Interviewer: The target is the tail fiber assembly protein from Siccibacter turicensis: MEKYLYSALSDNFYLTTEKARYIANGAWPSDGIEVSEAAFVEFTQAAPAGKIRGADKKGRPAWMDAPSLTLDEMVALDELKKQRMKSYANAYINEQQWAARLSLGRITEAEKNHFNQWLDYLDALEAIDVSDAPDILWPTPPVEQAS

The starting minibinder is: ELEERFELLFSKFGKYSDDEKFQRLVREVKRLIQRFKQALFKPDEDHGDHHDEFNEQDEKRFRKGLVKILMKYVEKNGLDLTYEEVKEIISLLM

Modelled complex:
Amino acid sequence: MEKYLYSALSDNFYLTTEKARYIANGAWPSDGIEVSEAAFVEFTQAAPAGKIRGADKKGRPAWMDAPSLTLDEMVALDELKKQRMKSYANAYINEQQWAARLSLGRITEAEKNHFNQWLDYLDALEAIDVSDAPDILWPTPPVEQAS
Amino acid sequence: ELEERFELLFSKFGKYSDDEKFQRLVREVKRLIQRFKQALFKPDEDHGDHHDEFNEQDEKRFRKGLVKILMKYVEKNGLDLTYEEVKEIISLLM
């Protein structure tokens, strides 16, 4: 008896020693097959680039080519990417304290130029319409200064 | 830990435990979560020691996007799931 079960329908692994507990919770799969510990270890790692876990013709775990995203999925992903990029830029600017340094006359010309570059980057991000999803040109963030 | 969340899901939605459409929905949610994480946390060289995790704001945005997509799937496939139930499914699988 193998230690692990894989369900193609749910794309999930189960411990065979916990079957009674899974059944009590209604979570035991109807289509499970036993798999080796080596398969469990391999297919619970982070997927290789461009791959996702799925089931082969025999119902075993395998790395499959990731299917194309729908337009709605692309739009949702691009909105999230845009907001993450904006959040990072704002956090970086705040960490440098450039606004406070400018107000107190403590900013160098190099720092002022970097601040402007990051503000231009934020402006470019804000101008992106994520509904253009497959054809978005993402701006490149400025080079971070060595601190 | 993931197994515990999956068990809680089926405990709450147990009437669907043998429903292939529900099982496919659960699989689609997991696939989309993985696809979005791969696209957003694409490893550059030495940034792997940054925890590739959503901060709280990004997680909220991600959940909102997933809910929109999955509600269309629910309607298209005639599943009897409410907006709140879809949100709960996403929470349990994240």
């Amino acid at each position: 008896m193998e230690k692990y079960l894989y369900s193609a329908l749910s794309d999930n692994f189960y411990l065979t020693t916990e079957k009674a507990r899974y059944i009590a919770n209604g979570a035991w799969p109807s289509d499970g097959i036993e798999v080796s510990e080596a398969a469990f270890v391999e297919f619970t790692q982070a997927a290789p680039a461009g791959k996702i876990r799925g089931a082969d013709k025999k119902g075993r775990p395998a790395w499959m080519d990731a299917p194309s995203l729908t337009l709605d999925e692309m739009v949702a992903l691009d909105e999230l990417k845009k907001q993450r990029m904006k959040s990072y830029a704002n956090a970086y600017i705040n960490e440098q304290q450039w606004a406070a340094r400018l107000s107190l006359g403590r900013i160098t010309e190099a720092e002022k130029n970097h601040f402007n570059q990051w503000l231009d980057y934020l402006d470019a991000l804000e101008a992106i319409d994520v509904s253009d999803a497959p054809d978005i040109l993402w701006p490149t963030p400025p080079v971070e200064q060595a601190s | 830990e993931l197994e515990e969340r999956f068990e809680l899901l089926f405990s709450k939605f147990g009437k669907y435990s043998d429903d292939e459409k529900f099982q496919r929905l659960v699989r689609e949610v997991k696939r989309l979560i993985q696809r979005f994480k791969q696209a957003l946390f694409k490893p550059d060289e030495d940034h792997g020691d940054h925890h590739d995790e959503f901060n709280e704001q990004d997680e909220k945005r991600f959940r909102k996007g997933l809910v929109k997509i999955l509600m269309k799937y629910v309607e298209k496939n005639g599943l009897d799931l409410t907006y709140e139930e879809v949100k709960e499914i996403i929470s349990l699988l994240m």

Designer: Every structure and binding outcome here is a computed prediction, not a measurement.

Interviewer: In the first trial, how does Q34F with I69R rank against the starting design?

Designer: Far below it in predicted binding. Gln34 in binder helix 2 rests on the target's Ile52, and Ile69 in helix 3 on its Glu73. The variant has no reliable pose, and either substitution could be responsible. The starting design remains the parent sequence.

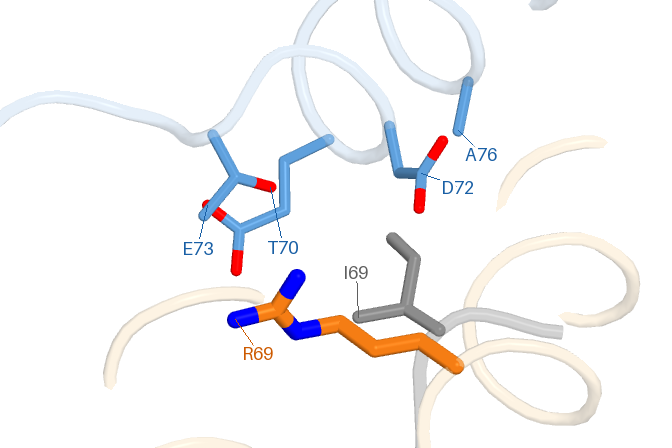
I69R overlaid on the earlier pose near target Asp72, Glu73 and Ala76, with the old side chain gray, the new one orange and target residues blue. Dashes in these pictures mark polar contacts in a single prediction; the text goes by what most predictions agree on, which may be fewer bonds.

Interviewer: Is A39S worth making for tighter binding?

Designer: No, it is predicted to bind worse. Ala39 in helix 2 lies against the target's Leu77. Serine leaves the pose uncertain, perhaps because a hydroxyl is poorly accommodated against a hydrophobic side chain.

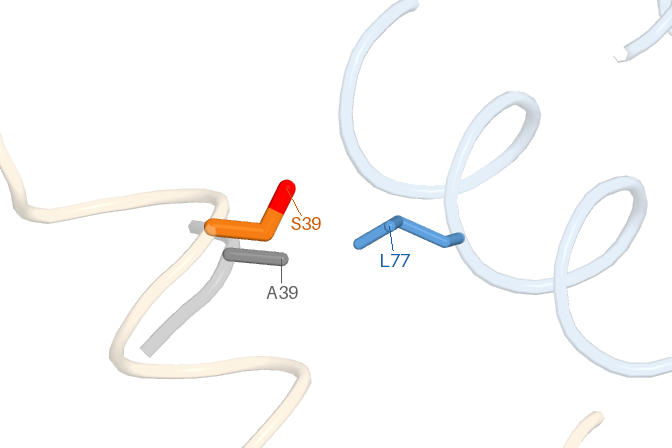
A39S beside target Leu77.

Interviewer: Would I69F alone raise or lower binding?

Designer: The prediction is a large drop, again without a dependable pose. A rigid aromatic ring may be too bulky where isoleucine meets the target's Glu73.

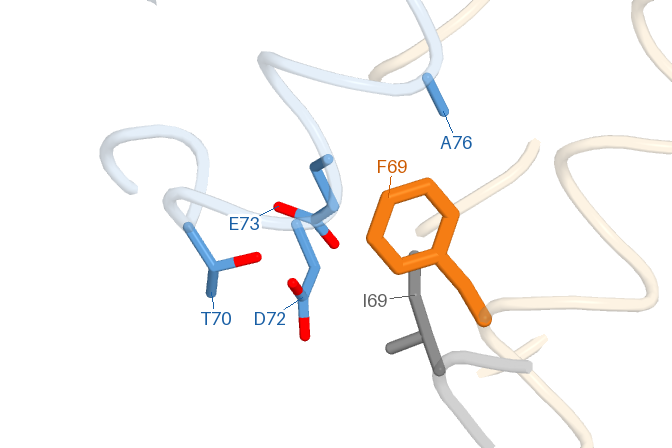
I69F near target Asp72, Glu73 and Ala76.

Interviewer: Does F6L with P43F bind less well than the parent sequence?

Designer: No, it is predicted to bind better, and both are carried forward. In helix 1, position 6 moves from the target's Tyr14 to its Asn12. In helix 2, Pro43 has no consistent contact, whereas phenylalanine reaches the target's Lys81, Met85 and Trp138. Covering that largely nonpolar patch plausibly helps, and binder Asp44 gains a salt bridge to target Arg84, but neither substitution is tested alone.

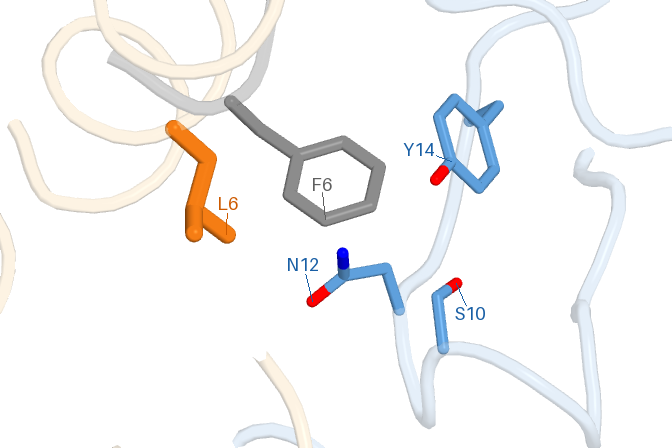
F6L with target Ser10, Asn12 and Tyr14.

Interviewer: Does Q23M with I69L improve or spoil binding?

Designer: Neither, in the prediction, so neither is kept. Methionine in helix 2 touches the target's Leu9 and Ser10 just as glutamine does. Leu69 keeps the target's Asp72 and Glu73 and adds Ala76, suggesting that this site accepts an aliphatic side chain of isoleucine's size.

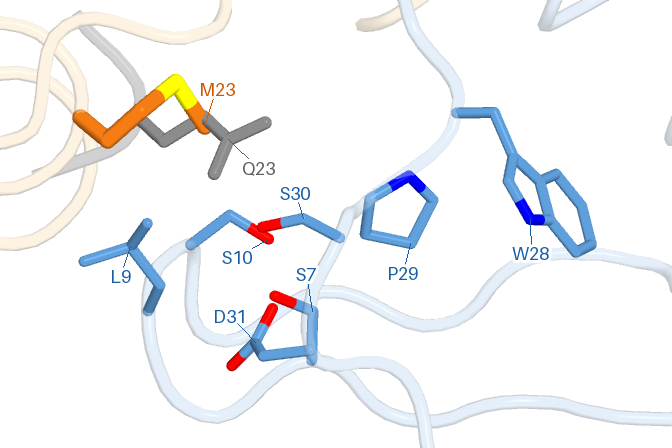
Q23M near target Leu9, Ser10, Trp28 and Pro29.

Interviewer: Where does R35Q rank?

Designer: Above the parent sequence in predicted binding, and it is adopted. Arg35 in helix 2 hydrogen-bonds to the backbone of target Pro67 and Ser68 and forms a salt bridge with Glu73. Glutamine retains the Pro67 bond and contact with Leu69, and adds Ala66, while binder Arg31 takes over the salt bridge. The shorter amide may fit this loop better, with a neighbor supplying the charge.

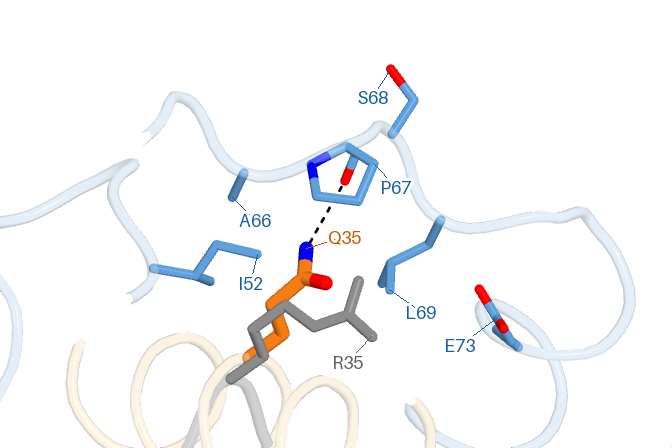
R35Q among target Ala66, Pro67, Ser68, Leu69 and Glu73.

Interviewer: Would Q23F with F36L be worth synthesizing?

Designer: Probably not, as predicted binding is about unchanged. Phe23 adds the target's Trp28 and Pro29 to Leu9 and Ser10. Further along helix 2, Phe36 spans the target's Leu69, Glu73, Ala76 and Leu77, but leucine reaches only Leu69. A gain and a loss may cancel, and the pair is set aside.

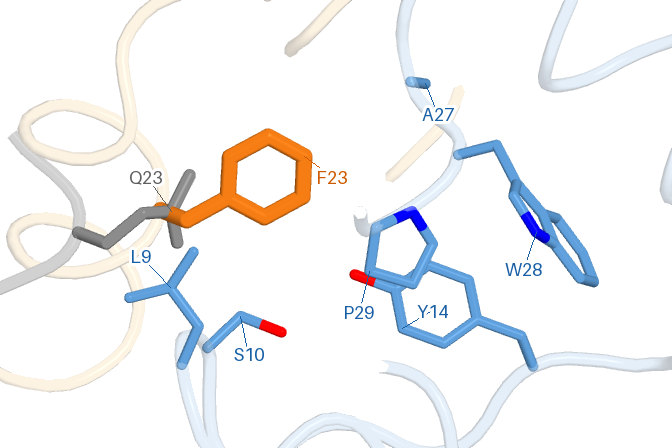
Q23F near target Leu9, Ser10, Trp28 and Pro29.

Interviewer: Which way would E7K, F10W and K30E together move binding?

Designer: Down, according to the prediction, so they are dropped. In helix 1, Lys7 gives up glutamate's salt bridge to the target's Arg21 and touches Leu15, while position 10 moves from the target's Ala27 to Tyr22. In helix 2, Glu30 pairs with the target's Arg53 but forfeits lysine's hydrogen bonds to Asn12 and the Ser10 and Asp11 backbone. Those losses may outweigh the new pairing, though the three effects cannot be separated.

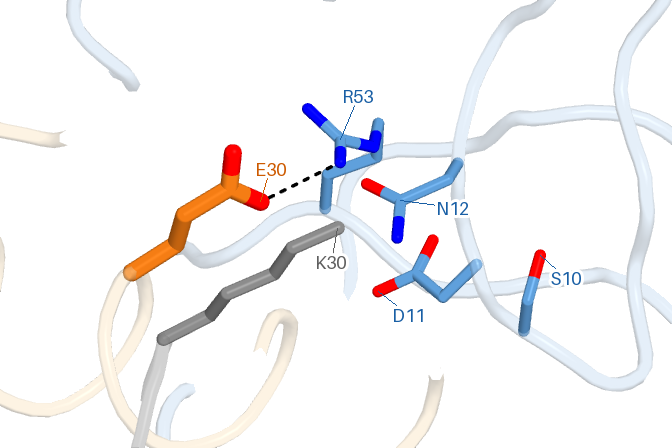
K30E with target Ser10, Asp11, Asn12 and Arg53.

Interviewer: Is binding any weaker with S17G and D58E?

Designer: No, it is expected to be about the same, and the parent sequence stays. Glycine in helix 1 loses serine's hydrogen bond to the backbone of target Gly26. In helix 3, Glu58 preserves aspartate's salt bridge to target Arg84, so either acid seems able to serve.

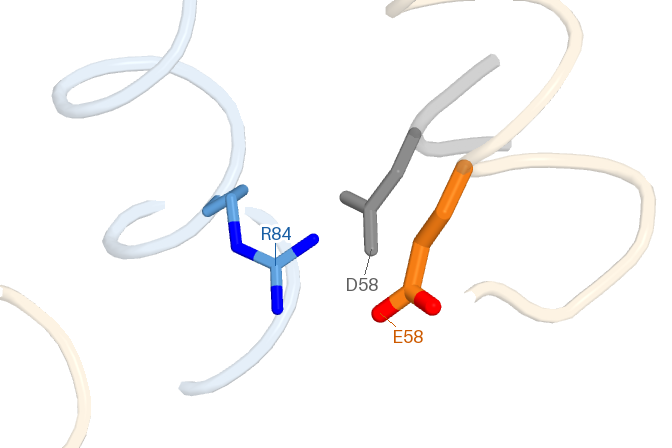
D58E beside target Arg84.

Interviewer: Do Q23F, V26I and K30N together help or harm?

Designer: They are predicted to help, and all three join the parent sequence. Along helix 2, Phe23 adds the target's Pro29, and Ile26 reaches its Ser10 and Asn12, where valine has no lasting contact. Asn30 retains lysine's hydrogen bonds to target Ser10, Asp11 and Asn12 without putting a positive charge near Arg53. Fuller packing and less repulsion could both contribute, so the credit belongs to the set.

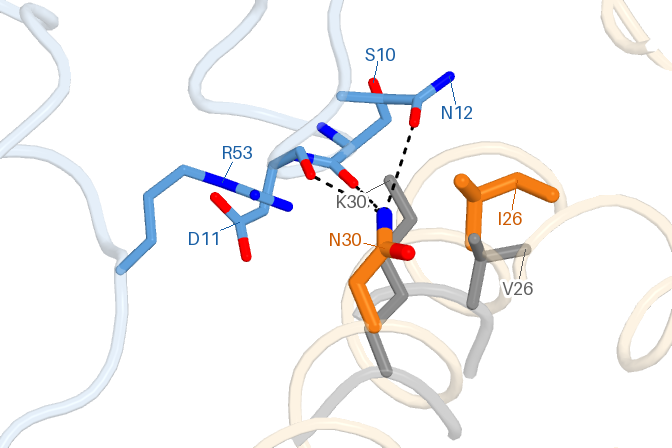
K30N and V26I with target Ser10, Asp11, Asn12 and Arg53.

Interviewer: How does L2E compare in rank?

Designer: Its predicted binding is level with the parent sequence, so leucine stays. Leu2, at the start of helix 1, touches the target's Tyr4 and Phe40, and glutamate keeps only Phe40. The Tyr4 contact seems dispensable.

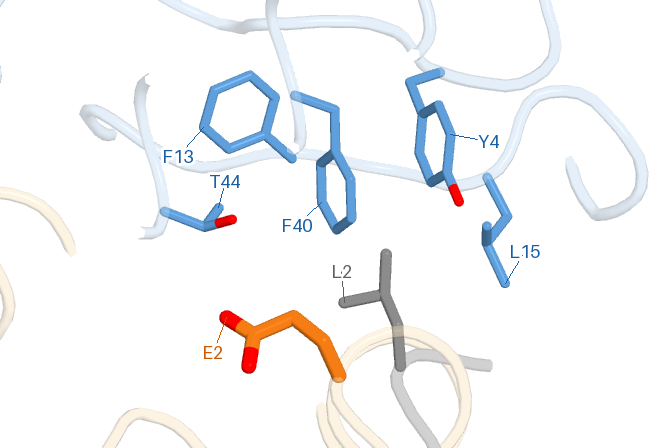
L2E near target Tyr4 and Phe40.

Interviewer: Is Q35M a candidate to make for tighter binding?

Designer: No, weaker binding is expected. Methionine still meets the target's Ile52, Pro67 and Leu69, but loses Ala66 and glutamine's hydrogen bond to the Pro67 backbone. Having no side-chain donor probably costs it.

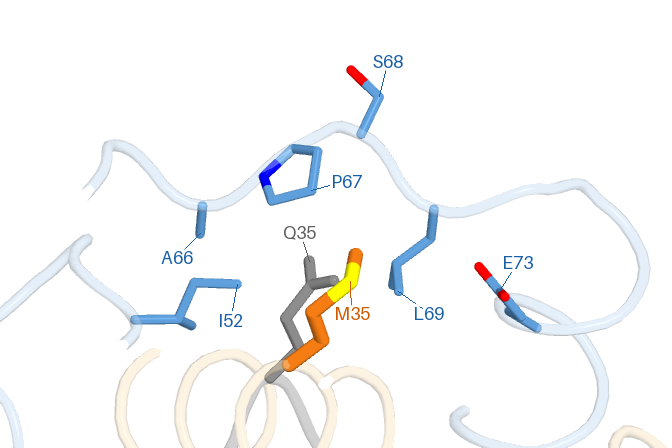
Q35M among target Ile52, Ala66, Pro67 and Leu69.

Interviewer: And would Q35L raise or lower it?

Designer: It is predicted to lower it. Leucine touches all the target residues that glutamine does, yet lacks the Pro67 bond, which points to that bond mattering. However, both nonpolar variants also lose binder Phe36's contact with target Leu80. Gln35 stays.

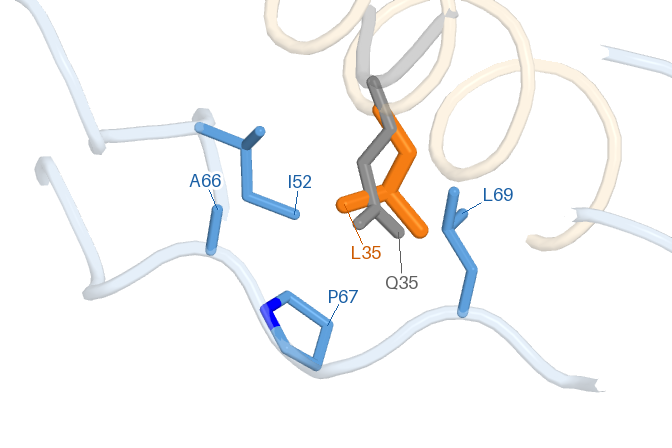
Q35L among target Ile52, Ala66, Pro67 and Leu69.

Interviewer: Does the variant with L2E, F10L and G65L bind less well?

Designer: Yes, much less well in the prediction, and it is discarded. Phe10 lies against the target's Tyr14, Tyr22 and Ala27, whereas neither Leu10 nor Glu2 holds a contact. In helix 3, Gly65 only grazes the target's Ala76, while leucine presses on Ala76 and Leu77, and the pose shifts. Since L2E alone is neutral, I suspect the lost ring, the added bulk at 65, or both.

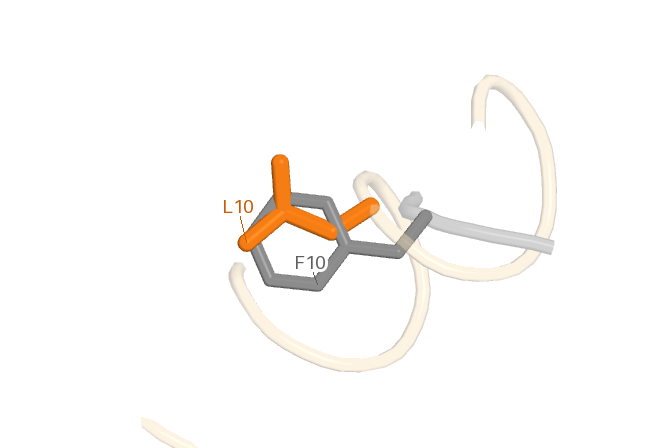
F10L with the earlier binder overlaid on the new pose, and no target residue near enough to be drawn.

Interviewer: Does G14E tend to improve or spoil binding?

Designer: Neither is predicted, so it is not kept. Gly14 in helix 1 brushes the target's Asn25, Gly26 and Ala27, and glutamate brushes only Asn25. Binder Ser17 loses its bond to target Gly26, apparently at little cost.

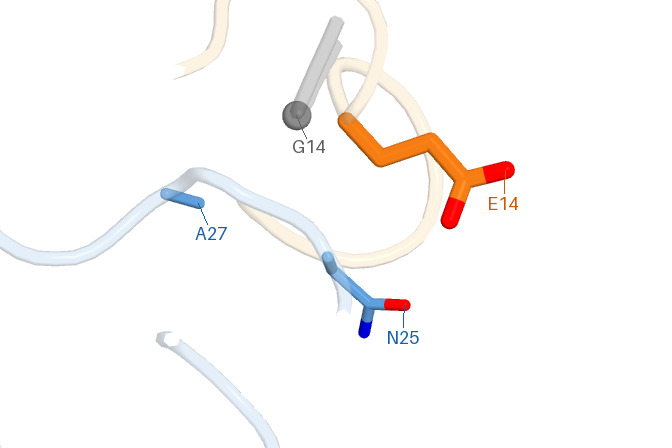
G14E near target Asn25 and Ala27.

Interviewer: Which design is best overall?

Designer: The one carrying F6L, Q23F, V26I, K30N, R35Q and P43F, which has a confidently modelled interface and is predicted to bind far better than the start: ELEERLELLFSKFGKYSDDEKFFRLIREVNRLIQQFKQALFKFDEDHGDHHDEFNEQDEKRFRKGLVKILMKYVEKNGLDLTYEEVKEIISLLM

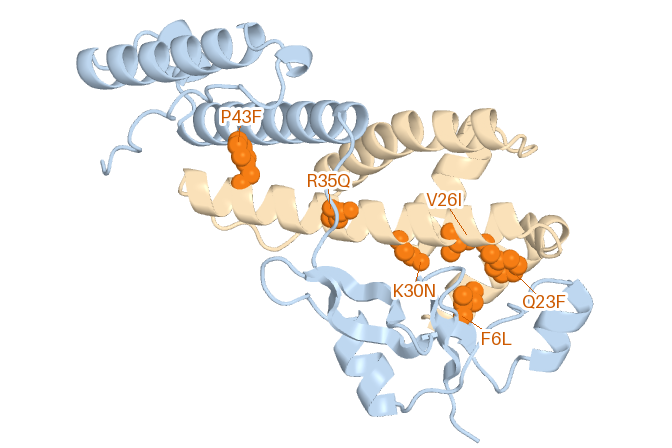
The final complex, with the target pale blue, the binder pale orange and side chains that differ from the start as orange spheres.

Interviewer: What does this target want from a binder?

Designer: The predictions favor a binder whose helix 2 carries most of the interface, with nonpolar side chains against the target's helical face: Phe36 and a small Ala39 on Leu77, Leu40 by Leu80, and Phe43 by Met85 and Trp138. At the target's loops, they favor neutral amides that bond to backbone, Asn30 at Ser10 and Asp11, and Gln35 at Pro67. Binder Phe10, Phe23 and Ile26 add packing nearby, while Asp44 and Asp58 pair with target Arg84, and Arg31 with target Glu73. Several of these are supported only by contacts or grouped substitutions.

The clearest things to avoid are serine at binder position 39, phenylalanine at 69, and methionine or leucine at 35. With less certainty, the predictions also discourage shrinking Phe10, enlarging Gly65, or trading the hydrogen bonds at 30 for a salt bridge.